Interviewer: A methionine stands out on one helix of our target, an ankyrin repeat protein from Aspergillaceae, with isoleucines and a glutamate nearby.

The target sequence is: MMFPSIMRRFRSPRQPPFNDSDDTSPSSSEPAQDTALDIFYPGVFDVFKVRYILRWKITSEGLPMEIVDMIMEAAEYWPSIEARMDTRTIIRQDHDRELLRTAPLCYDEVTLGSASPGVLPHQTVHPCRKIVFRILSHDQGWGGGPRGESPYDGSYTWFDVEVIHATPQKGSDQTNSQASTQSTGQGERQEPIGPQHSHFLPGPGRVQMNKTAVSQTQEYTITWHYLDKIQAESTDAEEIERSQGRGRATLDGSVVRTLGVGDSIAVWGRARFPGWSNHVEFISVRVFWAM

The starting minibinder, 90 residues long, is: RRRRRRFRRARKRIRKIVRKILKMLKKYRNRRRRRRRRRGSSSRDREIDRKIDRLIDALERYLDDNDNPELLEEILKLLASLAVLMLRSR

Predicted structure:
């Protein structure tokens, strides 16, 4: 699984450096980025045109559609939609906040307010391939007793996802839209109240937790990919959780594979424990799907 | 999942397609060389021609080492990149 390599950041008006390179996601990525720091995101029309060229213009007999599909998948040449929140927001203890929400998957944003919103081309009813989060955030910058080896030990500020179904069906969705409800420990309400109480701790379903007691804004780029296969119980998941602050239950691609046409992603900011606050300067979510 | 017979059949199919692509790219390169003599070339045309050359080289290397999945992935990405360049060439 690969992290996206380039994201535009707040920068001094001085000079847009080409990015800080969070190319920590060395997918089989191509040799170079042509426009340097700008990532081109193809639209639906670009994808149709590229598929047409691959289908008919590379060989005189045409390539079979399954080969075209393999090429598009390898290049990850997918349409996408982005939601952004760039208003500085402070989330105080226990005042959880929905920071942003994506448009329903495969719906044309322009027509969403109409009686009959347009639907964009999509391969299947579960067409999602990749979800990329970018978060610029930090906590209050102090606290959190002795830390272990992880810069995330003792953090009480984090981000969760909630999947929202566009057309909830009666009786079947009462539990499904709460992927983020695991942000706190499950159900042990009789535990003694203290810093390790499950109410204060981020759950395994979290997108990202802030580095503990760091006042400098941190940039987190998180990619969920439909080919992710890391199981929550594995030692790889434990290491990723410790070194990156990501939730161990988010590493197996299941959210991406089950996101359906019409579903939305809401990102929640959370803060727990007295004195802690989550400072969010920017967040974006980009959702990619196969056509 | 990992059936050795299934791998061998898939490899044969992929290898056949790679040969077809290679043959057609070489013909396309020749047509582009003739056209350049008549029209000259832009920087986009030179980039396309470089991509074609890289792709031919990768396809030939793949035929020499056809159990290399990383090389196959490179070929697939190069094909996508070429298609994008051809889209923007007018």
């Amino acid at each position: 699984m690969m992290f996206p390599s380039i994201m535009r950041r707040f920068r001094s008006p001085r000079q847009p450096p080409f990015n800080d390179s969070d190319d920590t996601s060395p997918s089989s990525s191509e040799p170079a980025q042509d426009t340097a720091l700008d990532i081109f995101y193809p639209g639906v029309f670009d994808v149709f045109k590229v598929r047409y060229i691959l289908r008919w213009k590379i060989t005189s007999e045409g390539l079979p559609m399954e080969i075209v599909d393999m090429i598009m998948e390898a290049a990850e040449y997918w349409p996408s939609i982005e939601a952004r929140m760039d208003t500085r927001t402070i989330i105080r203890q226990d005042h959880d906040r929905e920071l942003l929400r994506t448009a329903p998957l495969c719906y044309d944003e322009v027509t969403l307010g109409s009686a009959s919103p347009g639907v964009l081309p999509h391969q299947t009813v579960h067409p999602c391939r990749k979800i990329v989060f970018r978060i610029l955030s930090h906590d209050q910058g102090w606290g959190g007793g002795p830390r272990g080896e992880s810069p995330y030990d003792g953090s009480y500020t984090w981000f969760d996802v909630e999947v929202i179904h566009a057309t909830p069906q009666k009786g079947s969705d009462q539990t499904n839209s709460q992927a983020s409800t695991q942000s706190t420990g499950q159900g042990e309400r009789q535990e003694p109240i203290g810093p390790q109480h499950s109410h204060f701790l981020p759950g395994p379903g979290r997108v990202q937790m802030n580095k503990t007691a760091v006042s400098q804004t941190q940039e987190y780029t998180i990619t969920w990919h439909y080919l992710d296969k890391i199981q929550a119980e594995s030692t790889d998941a434990e290491e990723i959780e410790r070194s990156q602050g990501r939730g161990r239950a988010t590493l197996d691609g299941s959210v991406v594979r089950t996101l359906g046409v019409g579903d939305s992603i809401a990102v929640w900011g959370r803060a727990r424990f007295p004195g802690w606050s989550n400072h969010v300067e920017f967040i974006s979510v980009r959702v990619f799907w196969a056509m | 999942r990992r059936r050795r017979r299934r791998f061998r059949r898939a490899r044969k199919r992929i290898r056949k397609i790679v040969r077809k692509i290679l043959k057609m790219l070489k013909k396309y390169r020749n047509r582009r060389r003739r056209r350049r003599r008549r029209r000259g070339s832009s920087s986009r045309d030179r980039e396309i021609d470089r991509k074609i050359d890289r792709l031919i080289d990768a396809l030939e290397r793949y035929l020499d080492d056809n159990d290399n999945p990383e090389l196959l992935e490179e070929i697939l990405k190069l094909l996508a990149s070429l298609a994008v360049l051809m889209l923007r060439s007018r």

How do they meet?

Designer: All structures and binding effects here are predicted by computation, and none is an experimental measurement. That methionine is target M70, which joins I71 and A74 in touching binder L76. Further along the binder's third helix, L79, A83, V84, M86 and L87 cover a mostly nonpolar surface. Its first helix contributes I17, I21 and M24, while R13 and K20 form salt bridges with target E66 and E61, respectively. Each mutant is compared with the parent sequence, meaning the best design so far.

Interviewer: What does R13W do in the first helix?

Designer: It is predicted to be damaging. The arginine pairs with target E66, and tryptophan has no charge to offer in its place. That may be the cause, but the mutant cannot be placed reliably on the target. R13 stays.

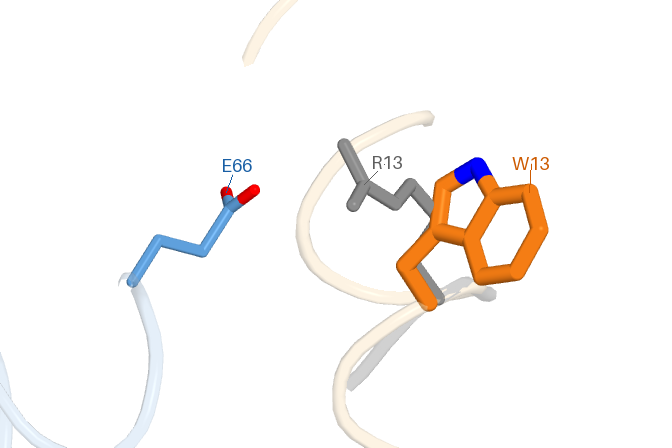
R13W overlaid on the parent's pose near target E66, with the old side chain gray, the new one orange and target residues blue. Here and below, any dashes link polar atoms that lie close in one sampled model; the text goes by what most predictions agree on, which may be fewer bonds.

Interviewer: And R6F, in the binder's opening loop?

Designer: This change is predicted to be tolerated, with no real gain, so it is not kept. Neither side chain holds a steady contact with the target, although the pose shifts and binder M24 loses touch with target S60.

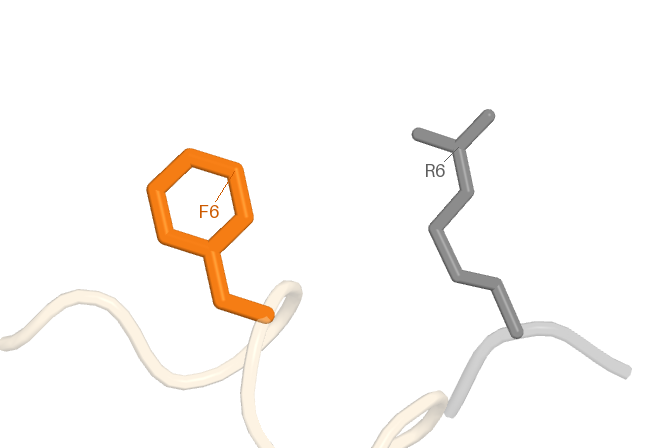
R6F with the parent overlaid on the new pose, and no target residue near enough to draw.

Interviewer: How does R54L+E73L+A83S+L87F fare?

Designer: The combination is predicted to be severely damaging and is dropped. In the parent sequence, R54 and E73 make no lasting contact, while A83 rests on target I53 and L54, and L87 on target K49 and I53. A polar serine may suit that greasy patch poorly, but with four changes and no trustworthy pose, none can be singled out.

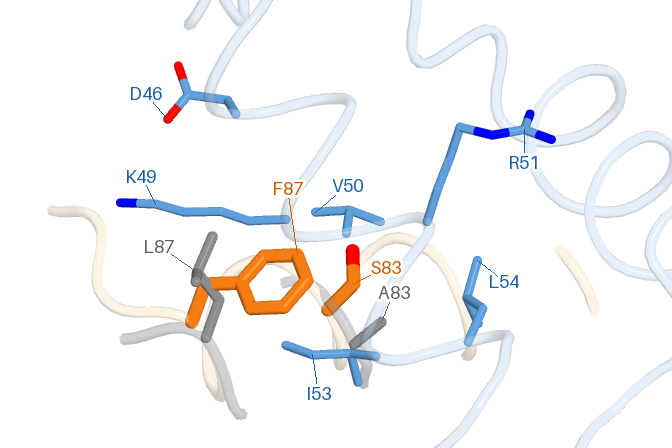
A83S+L87F overlaid on the parent's pose, with target residues including K49, V50, I53 and L54.

Interviewer: What about K77R, in the third helix?

Designer: It is predicted to be tolerated. The lysine only grazes target A74, whereas arginine lies against it and hydrogen bonds to its backbone. Elsewhere, binder M24 loses target S60. There is no net benefit, and the binder keeps K77.

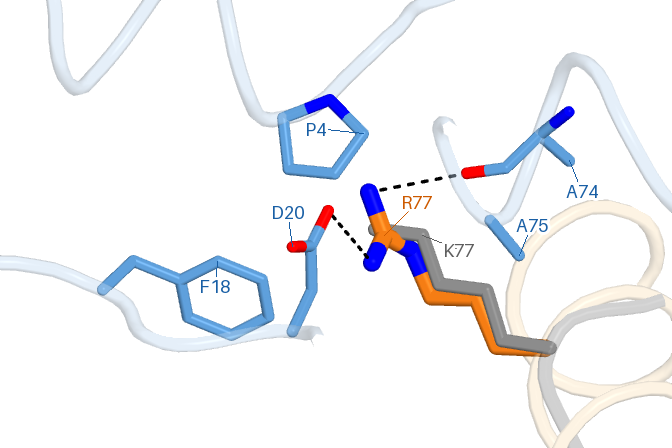
K77R with the parent overlaid on the new pose, near target residues including A74 and A75.

Interviewer: Back in the first helix, what comes of I17W?

Designer: That one is predicted to be advantageous, and the mutant becomes the parent sequence. Isoleucine touches target I67, while tryptophan also reaches L63 and P64 in the adjoining loop. Its broad ring plausibly covers more of this nonpolar surface.

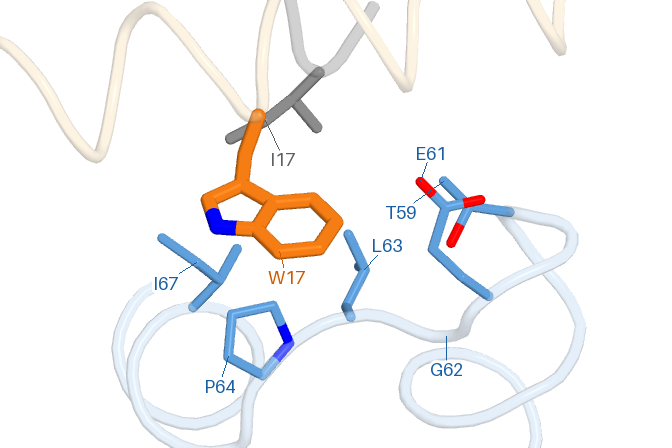
I17W beside target residues including L63, P64 and I67.

Interviewer: What happens with A83K?

Designer: It is predicted to be highly damaging, so alanine stays. Its methyl group sits against target I53 and L54, where a long, charged lysine probably finds neither room nor a partner. The mutant has no dependable pose to confirm that.

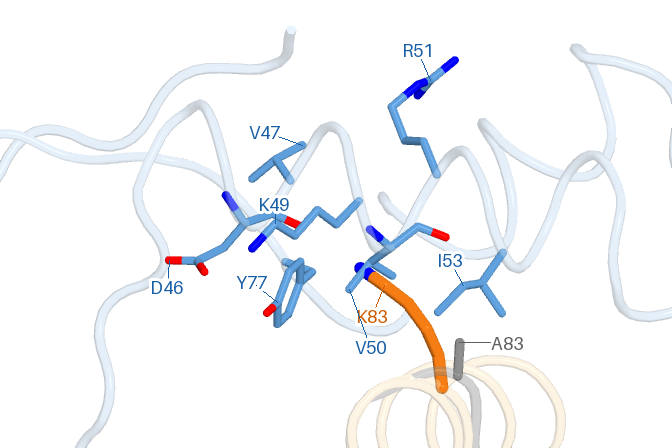
A83K overlaid on the parent's pose, with target residues including V50, I53 and Y77.

Interviewer: And W17E?

Designer: The glutamate is predicted to be tolerated, about level with tryptophan, which is retained. It keeps target P64 and I67 but gives up L63. The contacts do not explain why this costs so little, and ring size cannot be the whole story here.

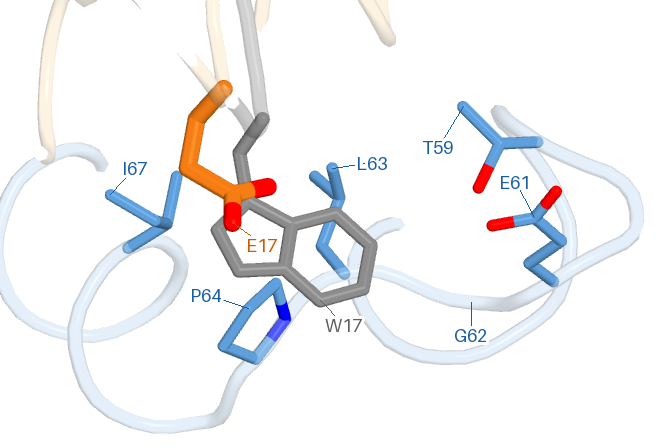
W17E beside target residues including L63, P64 and I67.

Interviewer: Further along that helix, what does Y28M do?

Designer: Y28M is predicted to be strongly advantageous and is carried forward. The tyrosine has no steady partner on the target, and methionine merely brushes target K57. So light a touch does not account for so large a gain.

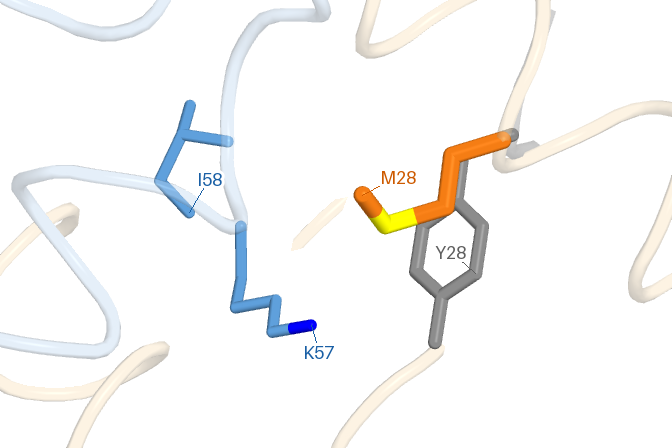
Y28M near target K57 and I58.

Interviewer: With M28 in place, how does W17I compare?

Designer: Reverting is predicted to be damaging. In this parent sequence, tryptophan spans target E61, G62, L63, P64 and I67. Isoleucine reaches only P64 and I67, and binder K20 stops leaning on target E61. Tryptophan thus outperforms isoleucine in both backgrounds, and it stays.

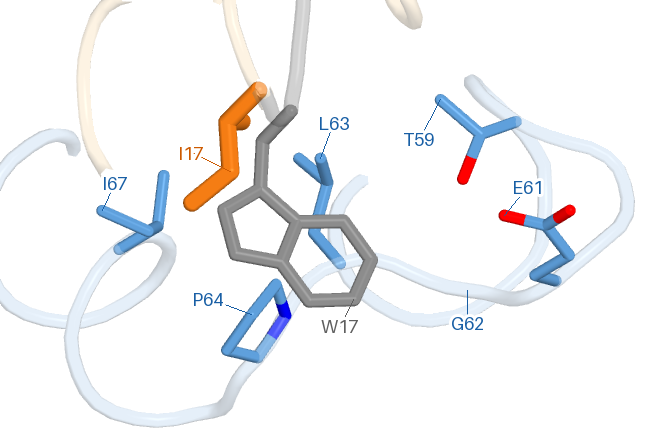
W17I beside target residues including E61, G62, L63, P64 and I67.

Interviewer: What about L79Y, in the third helix?

Designer: It is predicted to be very damaging, and leucine is kept. Leucine touches target I71, and tyrosine adds L54, I58 and L63. The pose shifts, bringing binder M24 onto target E61, and binder M28 and L82 onto target I58. However, binder W17 loses target E61 and L63, and binder K20 no longer rests against E61. The larger ring may push the binder out of a better fit despite the new contacts.

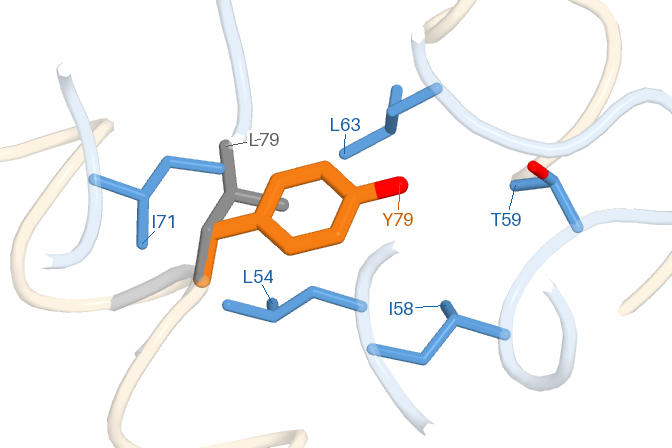
L79Y with the parent overlaid on the new pose, among target L54, I58, T59, L63 and I71.

Interviewer: How does R3P+R6F+F7H+L87Y turn out?

Designer: This mutant is predicted to be advantageous, and all four changes enter the parent sequence. Y87 keeps the leucine's contacts with target K49 and I53, adds V50 and D46, and hydrogen bonds to D46. Tyrosine could suit this spot because it combines a nonpolar ring with a polar tip.

In the binder's opening loop, F6 now meets target M70, while positions 3 and 7 still have no steady contact. The pose also shifts, and binder R1 gains target H225 and L227. No single change can take the credit, and R6F alone is neutral in the starting design.

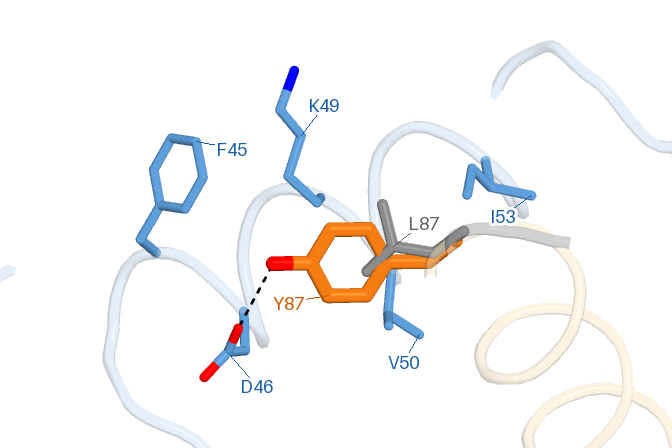
L87Y beside target F45, D46, K49, V50 and I53.

Interviewer: And R1K+R13I+I14Q+L76I?

Designer: Together they are predicted to be severely damaging, and none is kept. Position 1 loses target H225, L227 and D228. Position 13 trades its salt bridge with target E66 for contact with I67, position 14 leaves target M70, and position 76 keeps target M70 and I71 but loses A74. As the pose shifts, binder R4 and R5 gain contacts, while F6, W17 and K77 give some up. Poorer coverage around target M70 may contribute, but the causes cannot be separated.

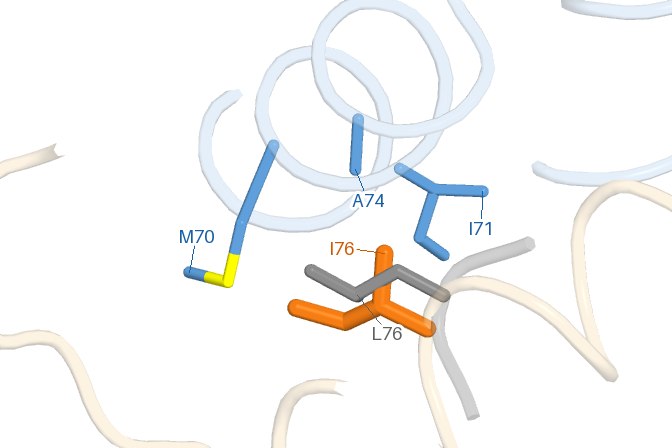
L76I against target M70, I71 and A74.

Interviewer: What does A83K do in the current parent sequence?

Designer: Again it is predicted to be highly damaging and is rejected. The alanine's contacts with target I53 and L54 vanish, lysine finds no steady replacement, and the binder adopts a different pose. Both backgrounds suggest a tight, nonpolar spot.

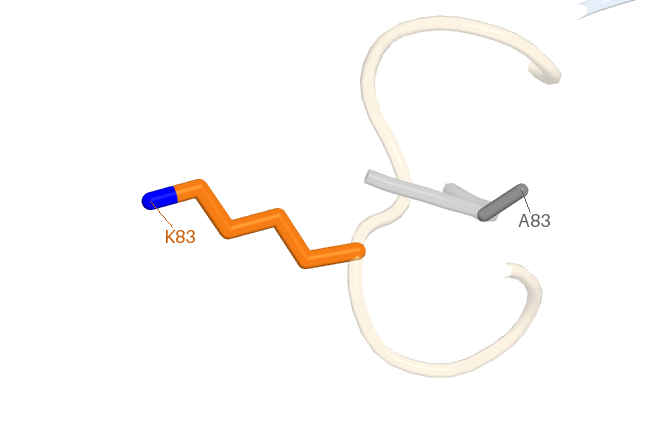
A83K with the parent overlaid on the new pose, and no target residue within drawing range.

Interviewer: What about R88E, near the end of the third helix?

Designer: The charge reversal is predicted to be tolerated. Arginine lies against target F40, whereas glutamate just skims target F10, which binder V84 now touches too. Positive charge seems dispensable here, but with nothing gained, R88 remains.

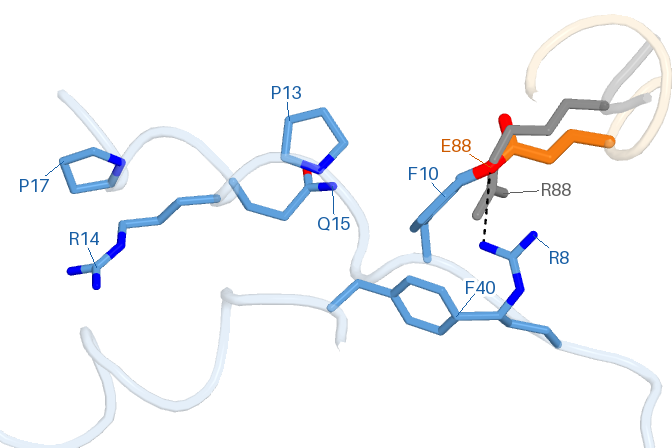
R88E near target residues including F10 and F40.

Interviewer: And R1G, at the other end of the binder?

Designer: It too is predicted to be tolerated, and the parent sequence stands. Arginine hydrogen bonds to target H225, rests against H225 and L227, and forms a salt bridge with D228. Glycine loses all of that, and binder K20 loses its packing against target E61. The contacts at this tip therefore appear to contribute little.

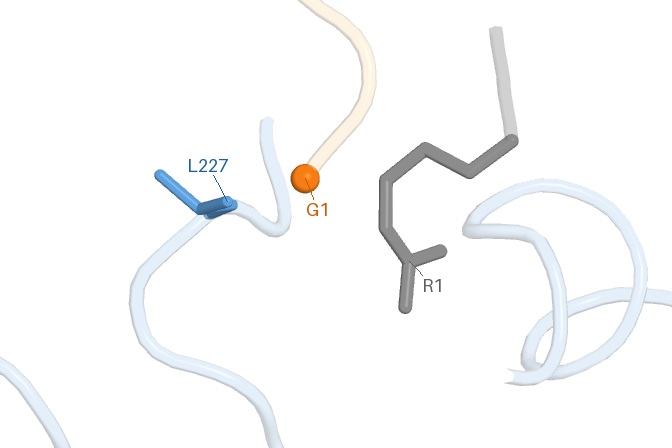
R1G with the parent overlaid on the new pose, near target L227.

Interviewer: What is the outcome of I21V+R54M+L82S+V84I?

Designer: The set is predicted to be very damaging and is discarded. I21 sits against target L63, while the shorter valine only grazes T59 and L63. Position 82 loses a faint touch on target I58, position 54 stays out of contact, and I84 meets target V50 and Y77 as valine does. The pose shifts, with binder W17 losing target E61 and L63, and binder K20 its packing on E61. The same losses accompany L79Y, which hints that the fit on this target loop matters, though no one change can be blamed.

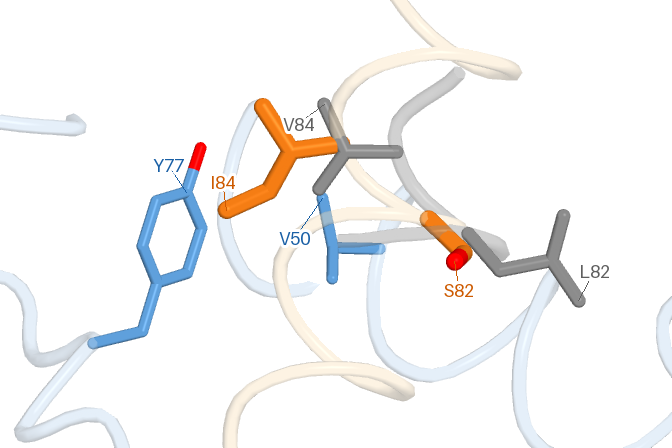
V84I+L82S with the parent overlaid on the new pose, near target V50 and Y77.

Interviewer: Which design comes out best overall?

Designer: The one carrying R3P+R6F+F7H+I17W+Y28M+L87Y. It is predicted to be far better than the start, with a confidently modelled interface.

Its sequence is: RRPRRFHRRARKRIRKWVRKILKMLKKMRNRRRRRRRRRGSSSRDREIDRKIDRLIDALERYLDDNDNPELLEEILKLLASLAVLMYRSR

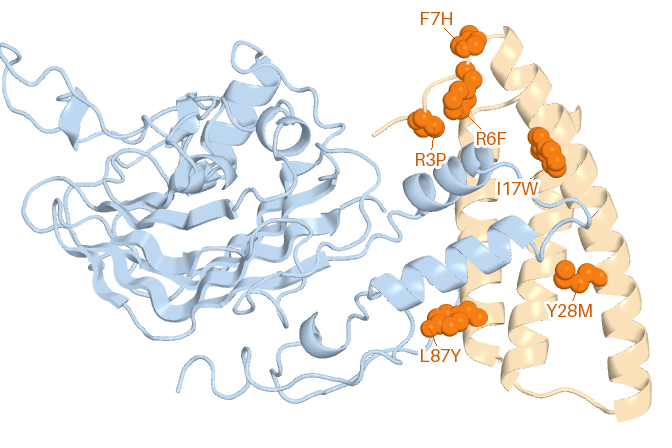
The whole final complex, with the target pale blue, the binder pale orange and side chains that differ from the start as orange spheres.

Interviewer: So what does this target want from a binder?

Designer: The predictions favor a nonpolar face built from two helices, with polar partners at its edges. On the binder's third helix, that means leucines at 76 and 79 for the patch around target I71, and a small alanine at 83 against target I53 and L54. Tyrosine at 87, reaching target D46, and phenylalanine at loop position 6, on target M70, are favored only as part of a group.

On the first helix, they favor arginine at 13 opposite target E66, and tryptophan over isoleucine at 17, although glutamate does about as well where it is tried. Binder K20, I21 and M24 line the target loop from T59 to L63. Methionine at 28 is strongly preferred to tyrosine, for reasons the contacts leave open.

The predictions argue against lysine at 83, tyrosine at 79 and tryptophan at 13, while positions 1, 77 and 88 look more forgiving. They also caution against adding contacts at the expense of the existing fit on that target loop.